Residue replacements in a minibinder directed at UPF0358 protein LCA_1078

The target is UPF0358 protein LCA_1078 from Latilactobacillus, with the sequence: MMIKQETIGYMTLKSDAAKIEALLTKQFDALCLSQCPIIEEIIDTQLFGFTKEVDFAKRVRLISDQEGSQLVNELETRINQLYLEIYQTQAQNEVHRN

The starting binder, which serves as the first template, is: PSKEAKIAKAGAGILKGVAKILLGMIILDKIFSGDHDEAKALLDALDDDDDEEILDEVEDADEEELLDDFKEFIKRIKKFKKILIELIKQLQ

The two are predicted to dock like this:
């Protein structure tokens, strides 16, 4: 099945996901250096909000179920990359703690 | 009001909750950029008095899942605001 046309709903939600990733990436170093437990709470809240935005868009048929799953999966993948970077930064900081 | 109109109002509440969560990220950016006066001014936008009105209307519509979602938005936004206030205190 080819992707027909990208709807305004799908593109709007994709733009929202990009904004979330950009804001989290921008704040990564500041949050990780002093407030690492807080960054997990903030990420979880952003994912909750996006997931519920996608869920409502599916409910009113602005996007398909498949489009919704794709949007959430893509954001979760990018968030997992941020988690990996956080853990790598923390591990390097522990090595240099002398 | 019809069931569709009450569901549309609940949908507007969901989108408002999303907008507040994104606003929280903007406030966070202002805090770490040193723009603390701007961050404090934006904190007032997280306090919206019509949340209780939306909650009452969704309760009347008997839409249990949307009601639970909106209650969770309110709880998470309050928690996010507390985090932002604490960060301003620590970084002033």
């Amino acid at each position: 099945m080819m992707i027909k046309q990208e709807t305004i709903g799908y593109m709007t939600l994709k733009s929202d996901a990009a904004k979330i990733e950009a804001l989290l990436t921008k704040q990564f170093d500041a949050l990780c250096l002093s407030q690492c437990p807080i960054i997990e709470e903030i990420i979880d809240t952003q994912l909750f909000g996006f997931t519920k935005e996608v869920d409502f868009a599916k409910r009113v048929r602005l996007i398909s179920d498949q489009e919704g799953s794709q949007l959430v999966n893509e954001l979760e993948t990018r968030i997992n990359q941020l988690y990996l970077e956080i853990y790598q930064t923390q591990a390097q900081n522990e090595v240099h703690r002398n | 009001p019809s069931k569709e109109a009450k569901i549309a109002k609940a949908g507007a509440g969901i989108l408002k909750g999303v907008a507040k969560i994104l606003l929280g990220m903007i406030i966070l950016d202002k805090i770490f950029s040193g723009d603390h006066d701007e961050a404090k001014a934006l904190l007032d936008a997280l306090d919206d008095d019509d949340d209780e009105e939306i909650l009452d209307e969704v309760e009347d519509a008997d839409e249990e899942e949307l009601l639970d979602d909106f209650k969770e938005f309110i709880k998470r936004i309050k928690k996010f605001k507390k985090i932002l206030i604490e960060l301003i205190k620590q970084l002033q």

All structures and outcomes described here are computed predictions, and none has been tested experimentally.

The first variant carries the binder replacements L28F and R76K. In the template, L28 rests against target Q27, and R76 against target T45 and F48. Predicted affinity is diminished relative to the template. F28 reaches further, to target A30, L31 and I42, while K76 leaves target T45 and forms a salt bridge with target E41. Binder F32 loses target L31, which suggests that the new ring competes with its neighbor for space.

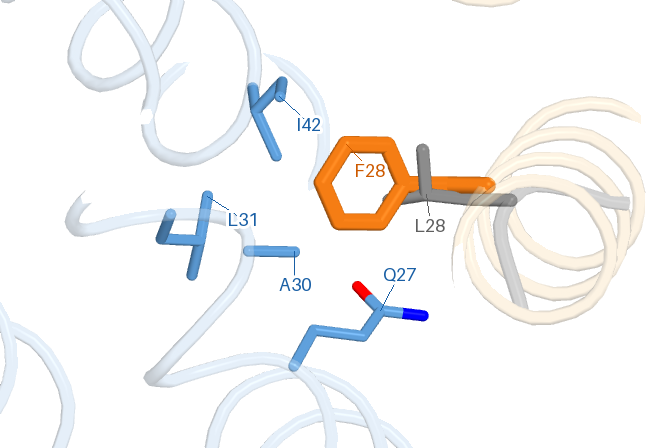
L28F beside target Q27, A30, L31 and I42, with the old side chain gray, the new one orange and target residues blue. These views use one predicted model apiece and draw its polar contacts as dashes; some don't hold up in repeat predictions, and the text doesn't count them.

E63S, D69R, F73L and K79E alter binder residues that, respectively, pair with target R59, pair with target K52, lie against target F48, G49 and K52, and pair with target E41. What they produce is far weaker predicted binding. No reliable pose emerges. Both charge reversals would put like charges face to face, a plausible cause, though the replacements cannot be separated.

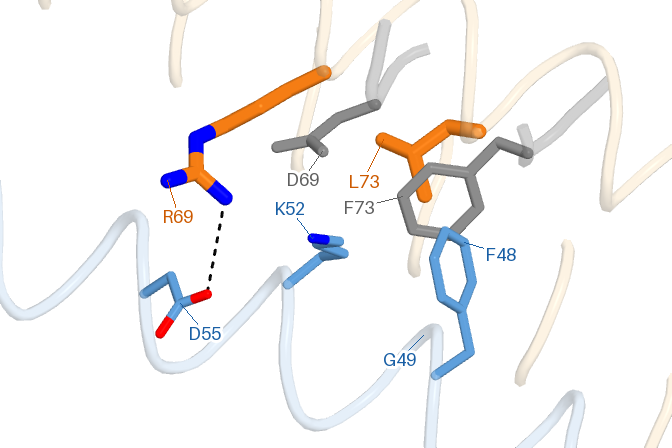
D69R and F73L with target F48, G49, K52 and D55.

I21L changes a residue that packs against target T45 and Q46, with a backbone hydrogen bond to the latter, and E72Y changes one lying on target F48. The binder is predicted to end up binding worse. L21 keeps the hydrogen bond but no longer packs against target Q46, and Y72 stays on target F48. Side-chain shape may matter at either site.

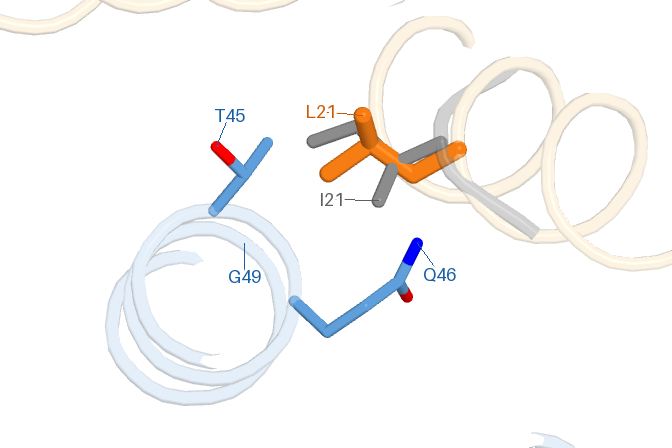
I21L with target T45, Q46 and G49.

H36L, at a position without steady target contact, is combined with R76K, where the arginine lies on target T45 and F48. This variant is classed as neutral for predicted affinity. L36 makes no steady contact either, while K76 keeps both partners and adds a salt bridge to target E41. Lysine therefore seems acceptable here, making L28F the likelier liability in the first variant.

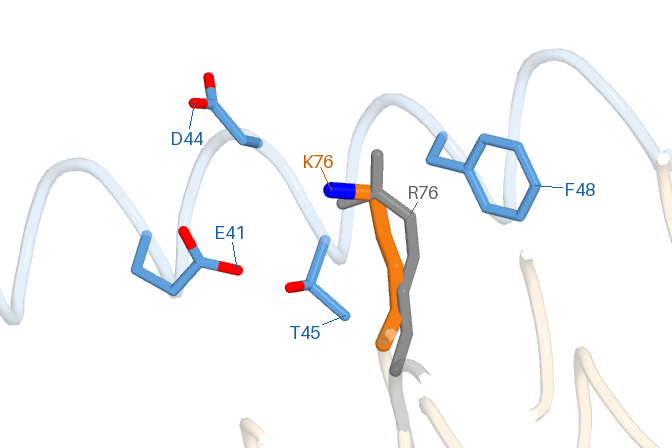
R76K with target E41, D44, T45 and F48.

E63D shortens a loop residue paired with target R59, and F80L removes a ring that rests on target I42. Predicted affinity improves, and both replacements enter the template. D63 keeps the salt bridge, whereas L80 only grazes target I42. Binder L28 now reaches that residue and binder L22 meets target I20, although binder I14, L15 and V18 lose contacts. The smaller side chains may let the helices settle differently, but the contacts offer no clear explanation.

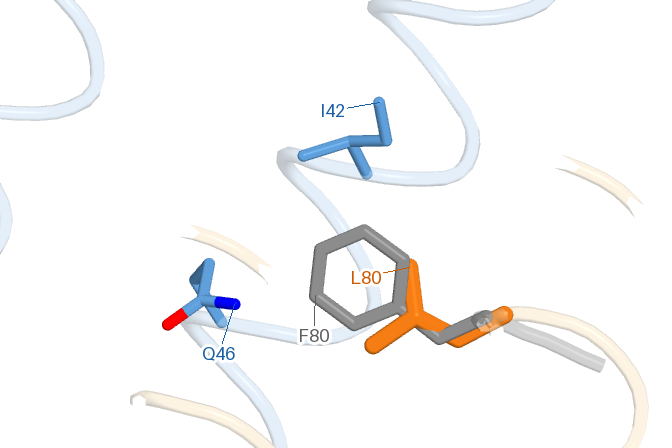
F80L with target I42 and Q46.

The next variant combines I21A, D63S, L80I and L87K. In the new template, I21 lies on target T45 and Q46, D63 pairs with target R59, L80 grazes target I42, and L87 touches target Q35 and I38. The predicted result is much weaker binding. A21 keeps only its backbone hydrogen bond, S63 loses the salt bridge, and K87 has no steady partner. I80 gains packing on target I42 and T45, apparently too little to compensate.

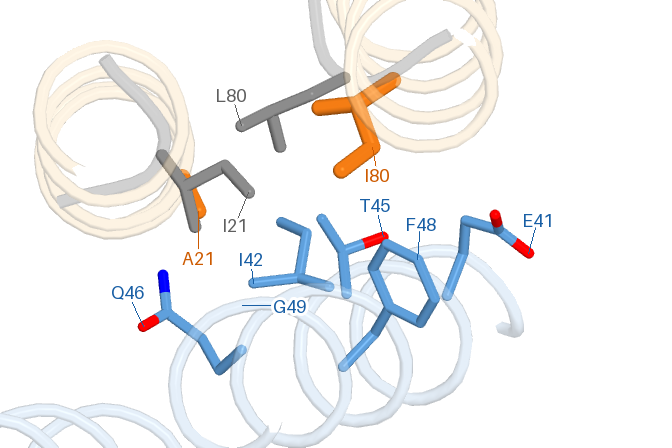
I21A and L80I with target E41, I42, T45, Q46, F48 and G49.

I21E and I83K introduce charges where isoleucines meet target T45 and Q46, and target I38 and E41, respectively. With these, the binder is expected to bind far worse. E21 hydrogen-bonds to target Q46 but leaves target T45, and K83 keeps its neighbors without forming a salt bridge. The cost of partly burying unpaired charges is a likely reason.

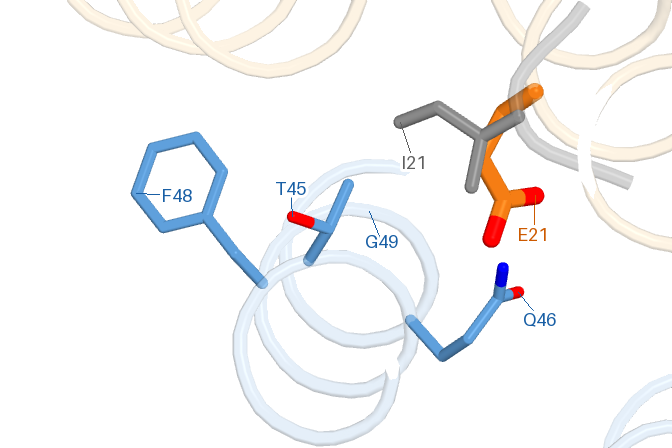
I21E with target T45, Q46, F48 and G49.

I21Q, L28T, D69Q and K79H are made together. I21 sits on target T45 and Q46, and L28 on target Q27, L31 and I42, while D69 and K79 pair with target K52 and E41. The prediction classes this variant as strongly affinity-reducing. Q21 gains hydrogen bonds to target Q46 and G49, T28 hardly reaches the target, and both salt bridges become neutral hydrogen bonds. Extra polar contacts seem a poor exchange for nonpolar packing and paired charges.

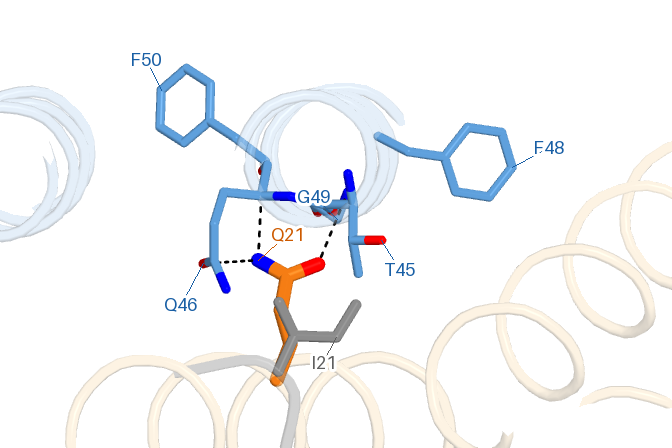
I21Q with target T45, Q46, F48, G49 and F50.

L28V and F32M affect residues that cover target Q27, L31 and I42, and target A30 and L31, respectively. Predicted affinity is retained, and the template is unchanged. V28 touches only target Q27, M32 lies on target Q27 and L31, and binder L87 also reaches the latter. This patch appears to accept some redistribution of nonpolar side chains.

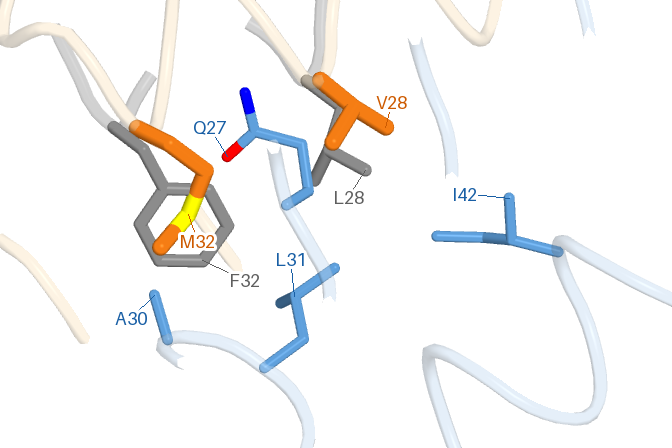
F32M and L28V with target Q27, A30, L31 and I42.

I21V trims the isoleucine on target T45 and Q46, while F73M replaces the ring on target F48, G49 and K52. The pair produces essentially unaltered binding in the prediction. V21 preserves the isoleucine's contacts, and M73 gives up only target G49, which binder V18 picks up. Valine shares isoleucine's nonpolar, beta-branched shape, which may explain why it is tolerated.

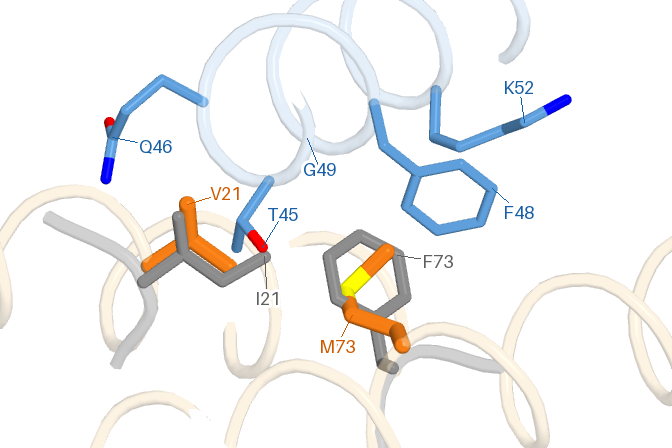
I21V and F73M with target T45, Q46, F48, G49 and K52.

E72D shortens the residue on target F48, and I83A shortens the one on target I38 and E41. The binder ends up with worse predicted binding. D72 still touches target F48, but A83 loses both former partners and meets target I42 instead. Binder L80 and L84 also close on target I42, suggesting a shift that fails to make up for the missing bulk.

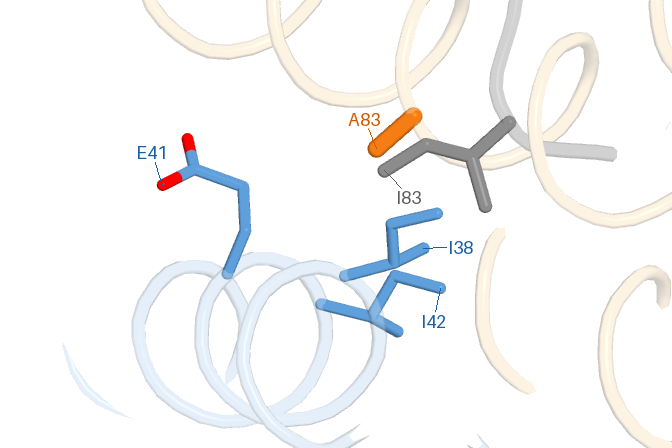
I83A with target I38, E41 and I42.

Another variant joins I21H, at target T45 and Q46, with D29W, D63W and K79N, whose original residues form salt bridges with target K26, R59 and E41. D29 also hydrogen-bonds to target Q27. The set is predicted to be strongly affinity-reducing. No dependable pose is found, so any explanation is tentative, but losing charge pairs across the interface while adding bulky rings could well disrupt docking.

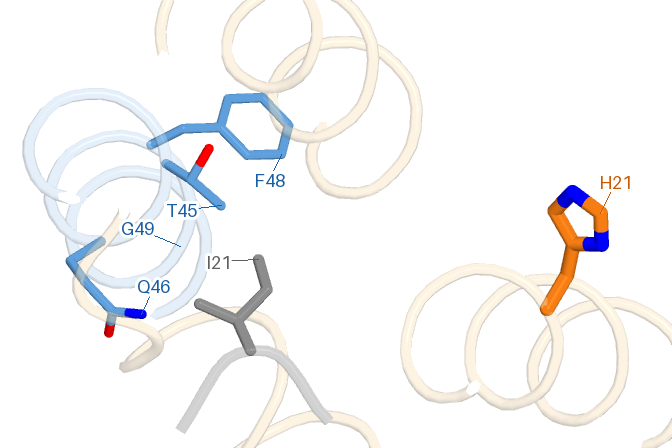
I21H, with the variant laid onto the template's pose, beside target T45, Q46, F48 and G49.

G11M adds a side chain where glycine scarcely meets target F56, and L22K replaces a leucine resting on target I20. Predicted affinity rises, and this variant becomes the template. M11 packs against target F56 and R59, K22 forms salt bridges with target D16 and E53, and binder L15 now touches target F56 too. Covering an aromatic ring and pairing with an acidic patch could both help, and their shares are unresolved.

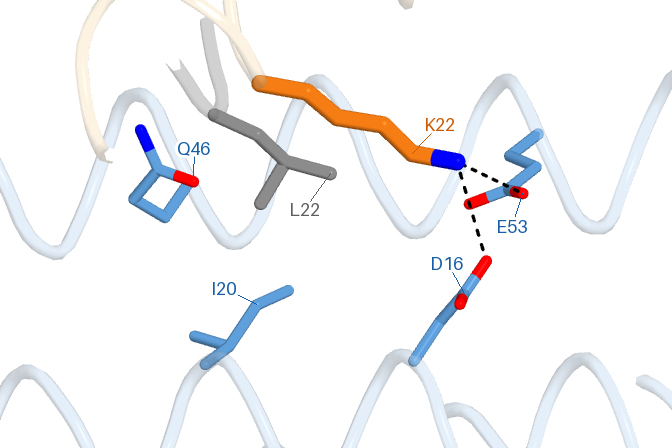
L22K with target D16, I20, Q46 and E53.

L15K and E72Y change the residues lying on target F56 and F48, respectively. Together they produce much weaker predicted binding. K15 makes no steady contact, while Y72 remains on target F48. Uncovering target F56 probably contributes, although E72Y has now appeared in two weaker variants and may share responsibility.

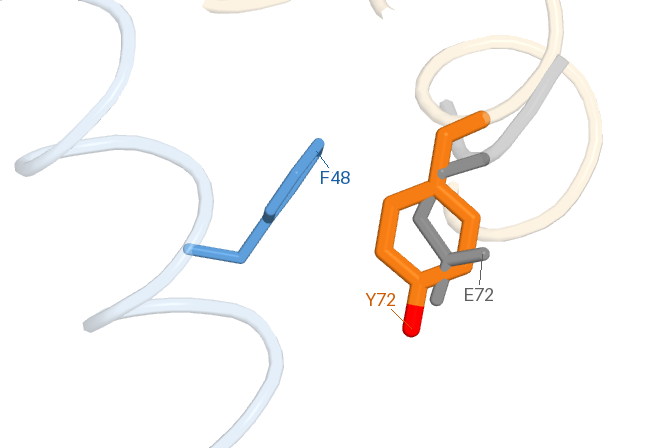
E72Y with target F48.

M11E replaces the methionine on target F56 and R59, and F73L replaces the phenylalanine on target F48 and K52. The binder is expected to bind about as well as before, and the template stands. E11 still lies on target F56 and pairs with target R59, which loses its salt bridges to binder D63 and E65. L73 keeps only target F48. The arginine seems to exchange acidic partners with little net effect.

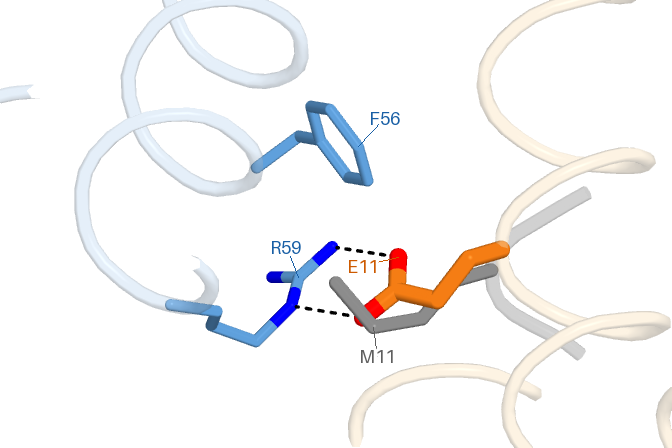
M11E with target F56 and R59.

M11K, L28A, L66F and F73Y follow. M11 covers target F56 and R59, L28 meets target L31 and I42, L66 lies on target R59, and F73 on target F48 and K52. This combination is classed as sharply reducing predicted affinity. Every new side chain makes only glancing contact. Alanine is probably too short at position 28, and K11 brings a positive charge toward target R59, but no single cause is isolated.

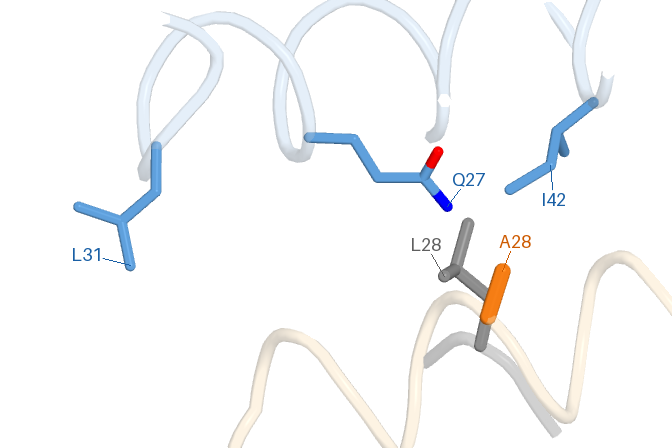
L28A with target Q27, L31 and I42.

L15M and F73Y, at residues touching target F56 and target F48 and K52, respectively, are combined with K40E and L91Y, at residues without steady contact. Predicted affinity improves over the template, and all are carried forward. M15 spans target E53 and F56, Y73 packs on target F48, Y91 brushes target A30, and E40 has no steady partner. Binder R76 takes over the salt bridge to target E41 from binder K79. Methionine's reach may help, though the credit belongs to the set, and F73Y is evidently not harmful in every context.

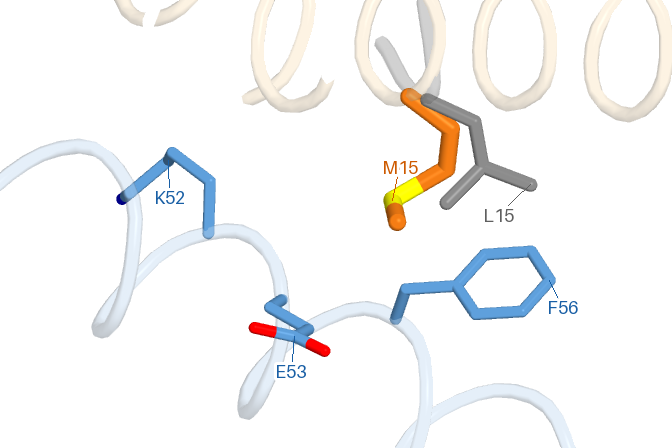
L15M with target K52, E53 and F56.

R76T replaces the arginine that pairs with target E41 and lies on target T45 and F48, while Y91F alters the tyrosine brushing target A30. The outcome is weaker predicted binding. T76 keeps the packing but not the salt bridge, and F91 has no steady contact. Given that lysine is tolerated at position 76, the loss of a long, positive side chain is a reasonable explanation.

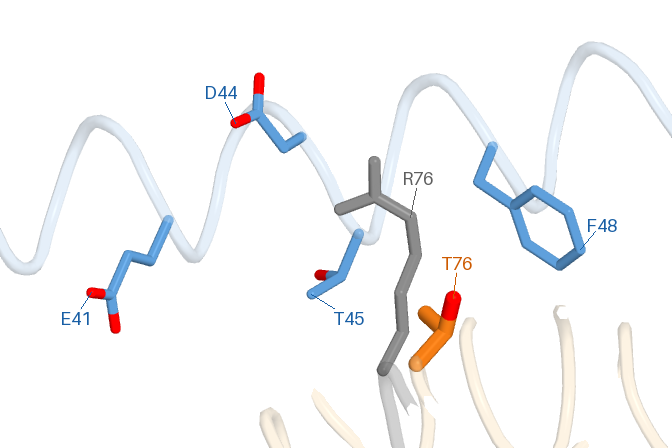
R76T with target E41, D44, T45 and F48.

I14V and K79R are conservative replacements of residues that rest on target K52 and E41, respectively. The binder is predicted to bind worse. V14 still touches target K52, and R79 adds a salt bridge to target E41, so the contacts do not account for the decline.

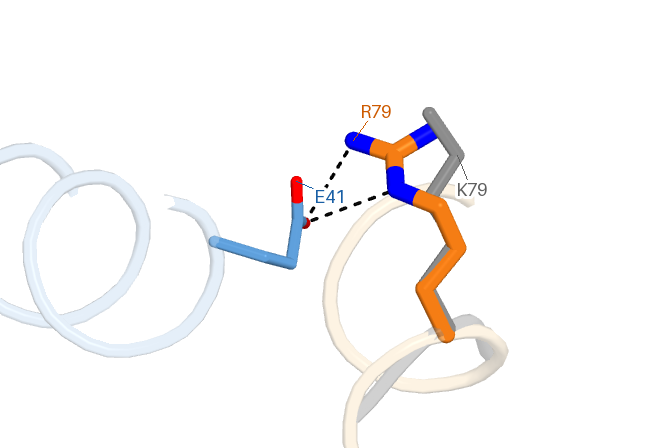
K79R with target E41.

The best design overall carries G11M, L15M, L22K, K40E, E63D, F73Y, F80L and L91Y. It has a confidently modelled interface and is predicted to bind far better than the starting binder. Its sequence is: PSKEAKIAKAMAGIMKGVAKIKLGMIILDKIFSGDHDEAEALLDALDDDDDEEILDEVEDADDEELLDDFKEYIKRIKKLKKILIELIKQYQ

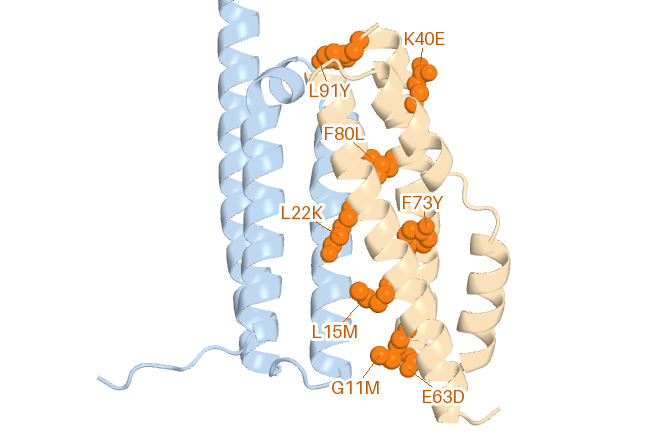
The final complex, with the target pale blue, the binder pale orange and side chains that differ from the start shown as orange spheres.

The predictions favor a binder that lays nonpolar side chains from its first and fourth helices along the target's helices. Binder position 21 suits isoleucine or valine against target T45 and Q46, and binder M25, never varied, covers target L23, L24 and Q46. Position 28 suits leucine or valine near target Q27, position 32 phenylalanine or methionine beside it, and position 83 isoleucine against target I38, E41 and I42. Methionines at binder positions 11 and 15 cover target F56, with glutamate also tolerated at 11. Position 73 accepts several large nonpolar or aromatic residues against target F48.

Around this packing, the favored charges complement the target's. Acidic binder residues at 29, 63 and 69 face target K26, R59 and K52, binder K22 pairs with target D16 and E53, and arginine or lysine at binder position 76 reaches target E41. Binder E72 and K79 are best retained, since every variant altering them fares worse. The predictions also argue against polar residues or alanine at binder positions 21, 28 and 83, lysine at 11 or 15, and reversing or removing several charge pairs at once. Because replacements are always made in groups, these preferences are inferences, firmest where they recur across variants.